The target is a sigma-70 family RNA polymerase sigma factor from Chloroflexota, possibly just one domain of it.

Target sequence: MVNEIADRQLQRARAFDKSAITAIYDSFHPKIYRYIYRQVGEVEMSRDLTAEVFRRFLQAIKKGNGPENQLQAWLYRTAHNIVIDFYRRQQHRNHLELIDTIPGADSELEWVVDQHLLEQTLRKAIHALTPEQQQVITLKFLEGFSNGEVAEIMKKPVGAVKSLQHRALNALQRHLTPSREAATL

Starting minibinder, 92 residues: MSEAFRELFDVARRNEKYIGPKLIRRIRESIDKISEDNPPENLVDLLRNFEEFDDYLDDLEEEDGEEDEEIEEARKEMRRAFKEALAEFIGQ

Here is the predicted structure of the unmutated complex.
Amino acid sequence: MVNEIADRQLQRARAFDKSAITAIYDSFHPKIYRYIYRQVGEVEMSRDLTAEVFRRFLQAIKKGNGPENQLQAWLYRTAHNIVIDFYRRQQHRNHLELIDTIPGADSELEWVVDQHLLEQTLRKAIHALTPEQQQVITLKFLEGFSNGEVAEIMKKPVGAVKSLQHRALNALQRHLTPSREAATL
Amino acid sequence: MSEAFRELFDVARRNEKYIGPKLIRRIRESIDKISEDNPPENLVDLLRNFEEFDDYLDDLEEEDGEEDEEIEEARKEMRRAFKEALAEFIGQ
């Protein structure tokens, strides 16, 4: 039902109906922004990446290559690809190592710094997963999609989603568990 | 115990007929670990409990179509509670 309503707007947008395009943007922008922000954690970059999702949507329908149905799944897939590309470019730009040297007062900001470090540790562990593992964790547990909805987004059978989810949780646990190398010898 | 984790446990108990006492006990144990010591790895145990809950309800829907609306409401309630607990954990 929700996909049917979105798919009716999609058919109008594919005919370049500006009100349908606007309705799609207004309906999905908050959802896509939240999805991106949970992975990126920065307001301005999340706005830029969200805008890129919708830019690609418009470009795709202009070229006749856009989604014909399942608009929600297409938008989340596009958002995933954009986030992955962003982090690949981020690694090459030597960005964000400044977090290790946070200036400021110790008492009141110490709690904020500790919370920020914990949040960064979790985000780093998620980004150490394979792209598919990262995607299934984010969609299933952070966005709260069902197994069927995740399967539609990722273009995988539900059984494959469940297997990937299991492996992703195992990998996440390994990245969140303190190193054992110091205890080996 | 935070309000989000207390609500998660309360939701799980309200749905005992669908998930059974064994999963409820594991959810409580996971919440207790997180409340006492908040390292990120304790979160994974909670996510595994959610995985098992969701898989269990999938199996019930295949066997009992007549109660799909009640099962779906239980799934939505639990999914919301897990999501809110996770959001609190990450935002702290």
């Amino acid at each position: 039902m929700v996909n049917e309503i979105a798919d009716r707007q999609l058919q109008r947008a594919r005919a370049f109906d500006k009100s349908a395009i606007t309705a799609i943007y207004d309906s999905f922008h908050p959802k896509i922004y939240r999805y991106i922000y949970r992975q990126v954690g920065e307001v301005e970059m999340s706005r830029d990446l969200t805008a890129e999702v919708f830019r690609r949507f418009l470009q795709a329908i202009k070229k006749g290559n856009g989604p014909e149905n399942q608009l929600q799944a297409w938008l989340y897939r596009t958002a995933h690809n954009i986030v992955i590309d962003f982090y690949r470019r981020q690694q090459h730009r030597n960005h964000l190592e400044l977090i290790d040297t946070i200036p400021g007062a110790d008492s009141e900001l110490e709690w904020v710094v500790d919370q920020h470090l914990l949040e960064q540790t979790l985000r780093k562990a998620i980004h150490a997963l394979t792209p598919e593992q990262q995607q299934v964790i984010t969609l299933k547990f952070l966005e709260g999609f069902s197994n069927g909805e995740v399967a539609e987004i990722m273009k995988k059978p539900v059984g494959a989603v469940k297997s990937l989810q299991h492996r992703a949780l195992n990998a996440l646990q390994r990245h969140l568990t303190p190193s054992r190398e110091a205890a080996t010898l | 115990m935070s309000e989000a984790f207390r609500e998660l446990f309360d939701v799980a108990r309200r749905n005992e007929k669908y998930i059974g006492p064994k999963l409820i006990r594991r959810i409580r144990e996971s919440i207790d670990k997180i409340s006492e010591d908040n390292p990120p790895e304790n979160l994974v145990d909670l996510l595994r409990n959610f995985e098992e809950f969701d898989d269990y309800l999938d199996d019930l829907e295949e066997e009992d179509g007549e109660e799909d609306e009640e099962i779906e409401e239980a799934r939505k309630e639990m999914r919301r509670a897990f999501k809110e607990a996770l959001a609190e954990f990450i935002g702290q």

The site is largely helical, mixing hydrophobic target residues (L118, L122, F141, L169, L176) with polar and charged ones (K140, K162, Q165, Q173). The binder faces it mainly with helices 3 and 4. All structures and effects here are computed predictions, not measurements. Each variant is compared with the working design, the best so far. Swaps name binder residues, and their contact partners belong to the target.

## Variant 1: V44R

Does V44R improve predicted binding?

Result: No, it is a large regression. V44, on helix 3, packs against target L169, L172 and Q173. With arginine, the model cannot place the binder reliably. A long, charged side chain probably does not fit this mostly hydrophobic spot.

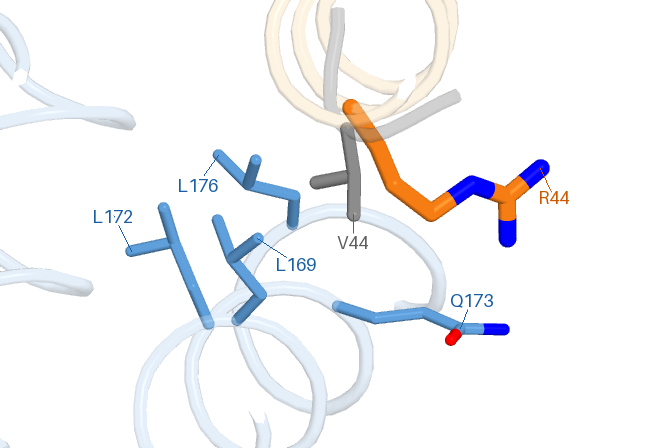
V44R near target L169, L172, Q173 and L176, with the old side chain gray, the new one orange and target residues blue. These views use one predicted model apiece and draw its polar contacts as dashes; a bond that most other predictions lack is treated as absent in the text.

## Variant 2: P40A

Good or bad for predicted binding: P40A?

Result: Good, and it joins the working design. On helix 3, proline rests against target L118 and L176, while alanine meets L122 and L176. Elsewhere, binder F82 gains contact with F141, though other contacts disappear. A small, nonpolar, helix-friendly residue may settle better among these leucines.

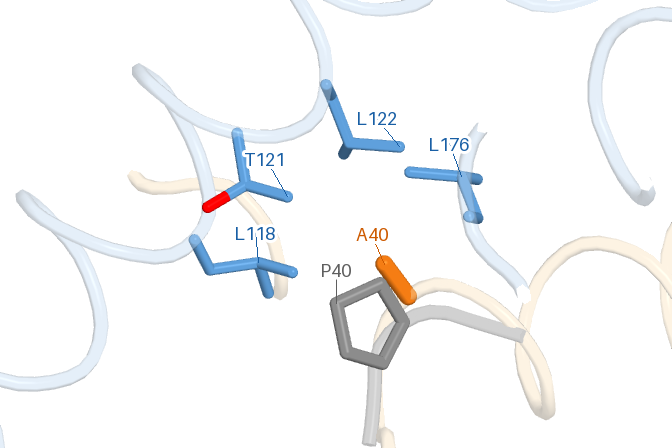
P40A beside target L118, L122 and L176.

## Variant 3: R48A

Does R48A make the binder stickier in the model?

Result: No, about equally sticky, so R48 stays. This helix 3 arginine hydrogen-bonds to target N170, Q173 and the L169 backbone. Alanine only grazes L169 and Q173. Those bonds apparently add little, perhaps because water is an equally good partner.

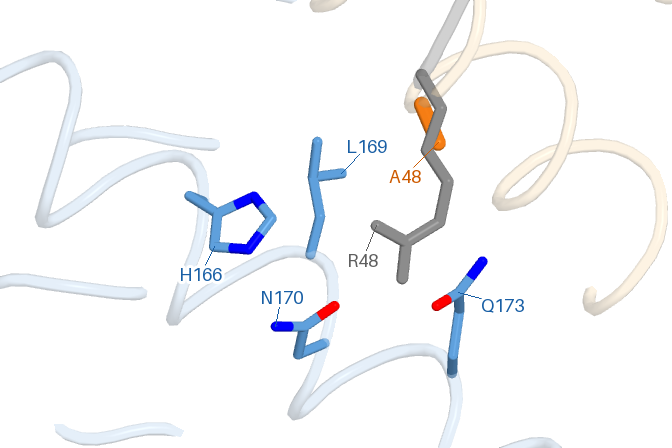
R48A with target L169, N170 and Q173.

## Variant 4: A40D

Should A40D be avoided?

Result: Yes, predicted binding drops. Aspartate keeps target L176 but trades L122 for T121, and binder E88 loses a backbone hydrogen bond to Q115. A negative charge beside leucines is probably costly.

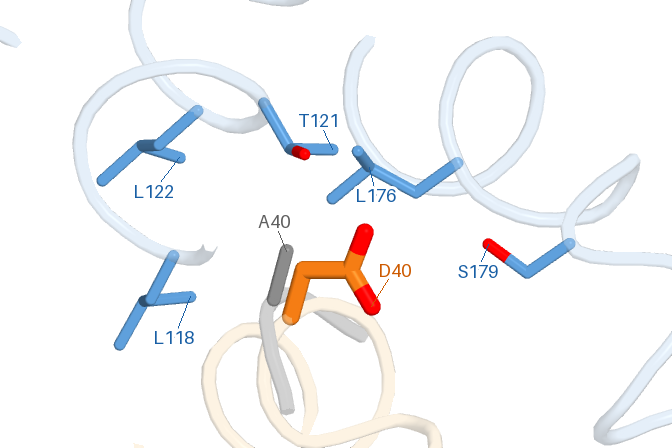
A40D among target T121, L122 and L176.

## Variant 5: R48F/I90V

If we introduce R48F/I90V, should we expect the binder to improve?

Result: No, expect no meaningful change, and neither swap is kept. F48 replaces arginine's hydrogen bonds with packing along target H166, L169, N170 and Q173. On helix 4, the smaller V90 meets L142 instead of L122. The effects could cancel, but a tolerant position 48 also fits the alanine result.

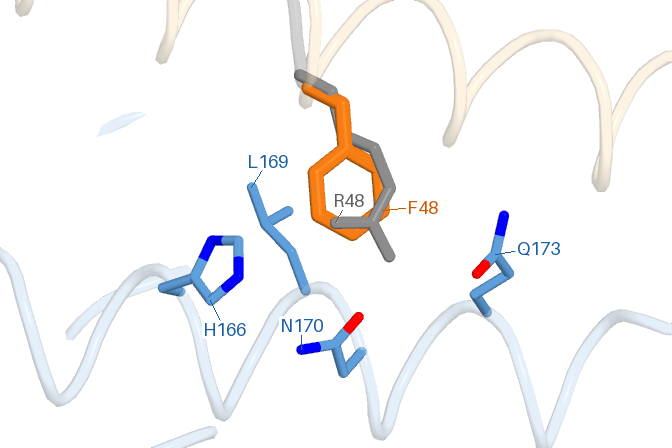
R48F alongside target H166, L169, N170 and Q173.

## Variant 6: L43W

How does L43W change predicted affinity?

Result: It probably leaves it unchanged, so L43 remains. This helix 3 leucine only brushes target L122, and tryptophan only brushes L118. The extra bulk finds no real packing, suggesting a peripheral position.

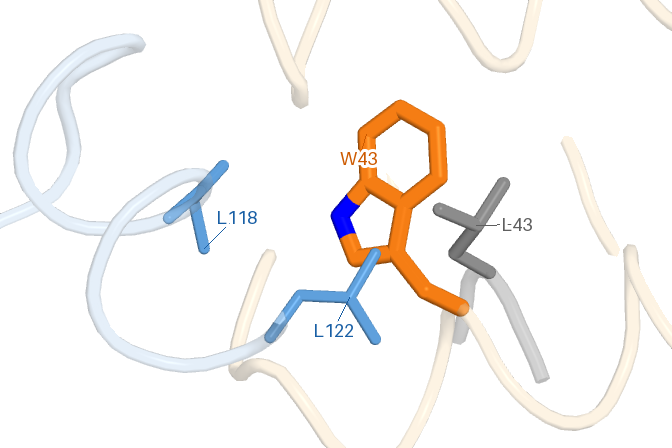
L43W near target L118 and L122.

## Variant 7: E51S/K83R

Does E51S/K83R represent an improvement in modelled binding?

Result: Yes, and both swaps enter the working design. On helix 3, S51 preserves glutamate's hydrogen bond to target Q165 and packs against F141 instead of Q165 and L169. On helix 4, K83 lies against E143, near the like-charged R34, whereas R83 meets G144. Binder D58 also gains contacts with N147 and K162. Serine may let the helix sit closer, but neither swap is tested alone, so the credit belongs to the pair.

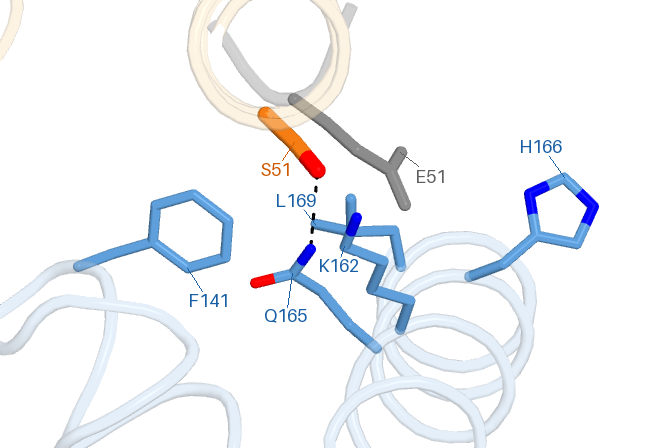
E51S with target F141, Q165 and L169.

## Variant 8: F89H

Is F89H good or bad for predicted binding?

Result: Bad, by a wide margin. F89, on helix 4, packs against target L118 and makes a backbone hydrogen bond to Q115. Histidine hardly reaches Q115, L118 or E119, and binder F82 and I90 lose packing too. The smaller, more polar ring seems a poor cover for leucine.

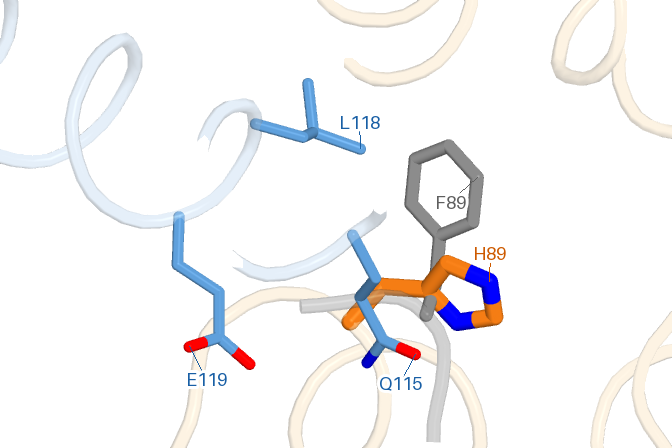
F89H facing target Q115, L118 and E119.

## Variant 9: F82M

Is F82M predicted to make the binder stickier?

Result: No, less sticky. The F82 ring on helix 4 lies against target F141, which methionine scarcely contacts. Binder I90 also loses L118. A flexible chain probably cannot replace the broad contact between two aromatic rings.

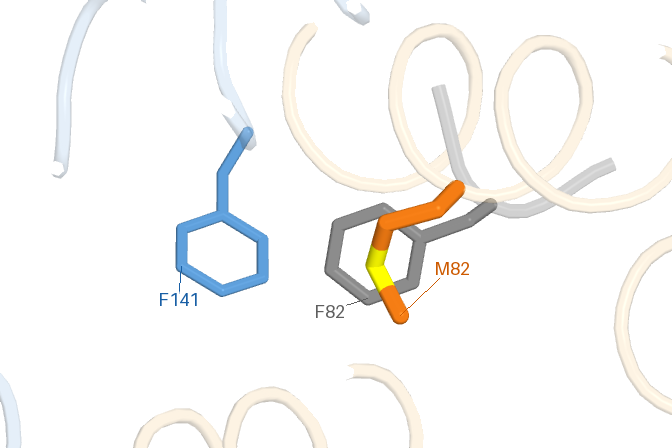
F82M next to target F141.

## Variant 10: Q92N

Is Q92N a swap to avoid?

Result: Yes, modelled binding falls. Q92, the binder's last residue, hydrogen-bonds to target E119. Asparagine loses that bond and only skims R38. Its amide, on a chain one carbon shorter, may be unable to reach E119.

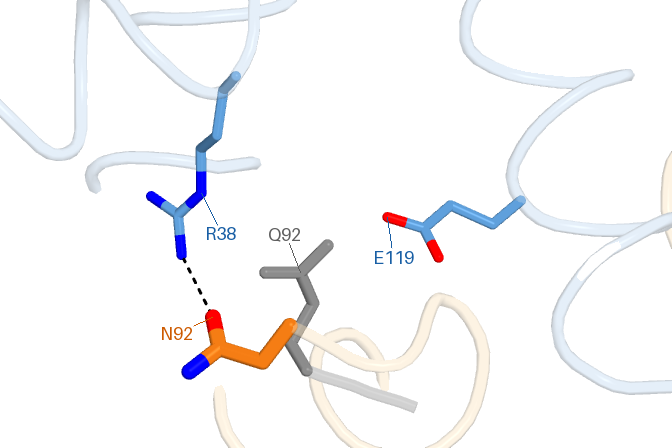
Q92N with target R38 and E119.

## Variant 11: V44R

With P40A/E51S/K83R in place, should we expect V44R to help?

Result: No, expect a steep decline. Valine now packs against target L172 and Q173, and arginine again leaves no trustworthy model of the complex. The intervening swaps apparently make no room for it.

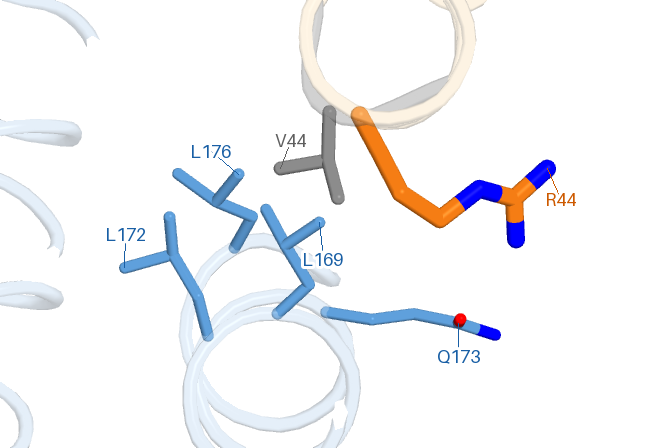
V44R near target L169, L172, Q173 and L176.

## Variant 12: V44R/F89H

What does V44R/F89H do to predicted affinity?

Result: It probably lowers it sharply. The swaps replace valine against target L172 and Q173, and phenylalanine against L118. No dependable binding arrangement emerges. Each is damaging alone, and neither rescues the other.

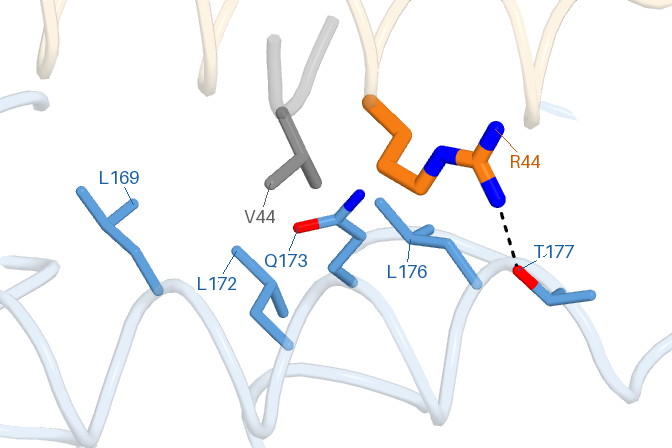
V44R, from the double swap, near target L169, L172, Q173 and L176.

## Variant 13: A40G/I90F

Does A40G/I90F improve computed binding?

Result: No, it is a major regression. Glycine loses alanine's firm contact with target L176 and may loosen helix 3. F90 keeps L122 but exchanges L118 for R38 and L142, while binder Q92 loses its bond to E119. The bulky ring may displace the binder's tail, but either swap could be responsible.

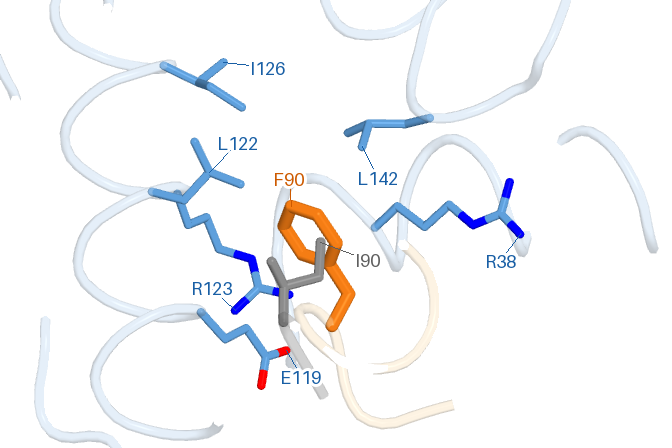
I90F near target R38, E119, L122 and L142, with the old binder laid onto the new pose.

## Variant 14: F50L

Good or bad for modelled binding: F50L?

Result: Neither, so F50 is retained. Its ring, on helix 3, packs against target F141, while leucine makes no consistent target contact. This contact seems more dispensable than the one F82 makes with the same residue.

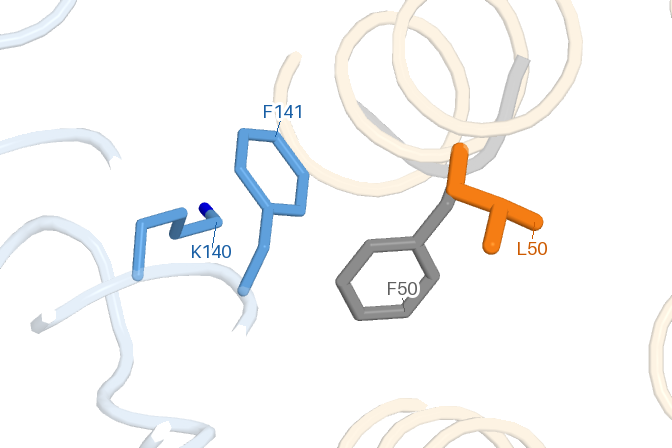
F50L beside target K140 and F141.

## Variant 15: L47M

Should L47M make the binder stickier?

Result: Yes, it is predicted to be stickier and is kept. Both leucine and methionine, on helix 3, pack against target F141 and L169, so the contacts do not explain the gain. Methionine's flexible, unbranched chain may fit the space more snugly.

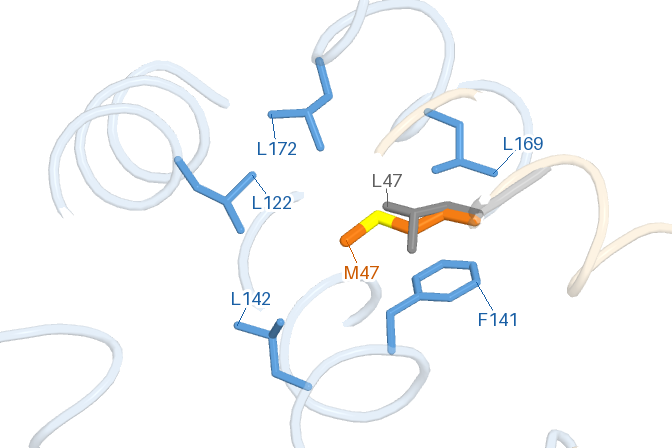
L47M among target F141, L169 and L172.

## What the predictions favor

The best design carries P40A/L47M/E51S/K83R and is predicted to bind far better than the starting one.

Final sequence: MSEAFRELFDVARRNEKYIGPKLIRRIRESIDKISEDNPAENLVDLMRNFSEFDDYLDDLEEEDGEEDEEIEEARKEMRRAFREALAEFIGQ

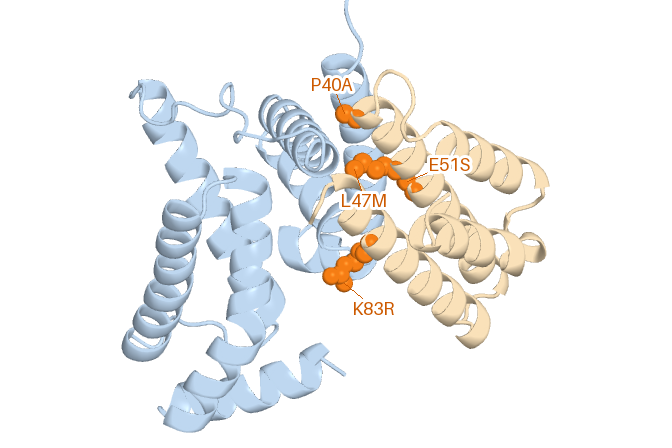
The final complex, with the target pale blue, the binder pale orange and side chains that differ from the start as orange spheres.

The predictions favor well-fitted nonpolar side chains over this target's leucines and F141. On binder helix 3, that means alanine at 40 against L176, valine at 44 against L172, and methionine at 47 against F141 and L169. On helix 4, they favor phenylalanine at 82 against F141 and at 89 against L118.

Among polar residues, they favor glutamine at 92 and the pairing of S51 with R83. Binder D54 and D58 form salt bridges to target K140 and K162, though their contribution is untested. Positions 43, 48 and 50 tolerate the replacements tried.

The models argue most strongly against V44R, F89H and the A40G/I90F pair, and also against aspartate at 40, methionine at 82 and asparagine at 92.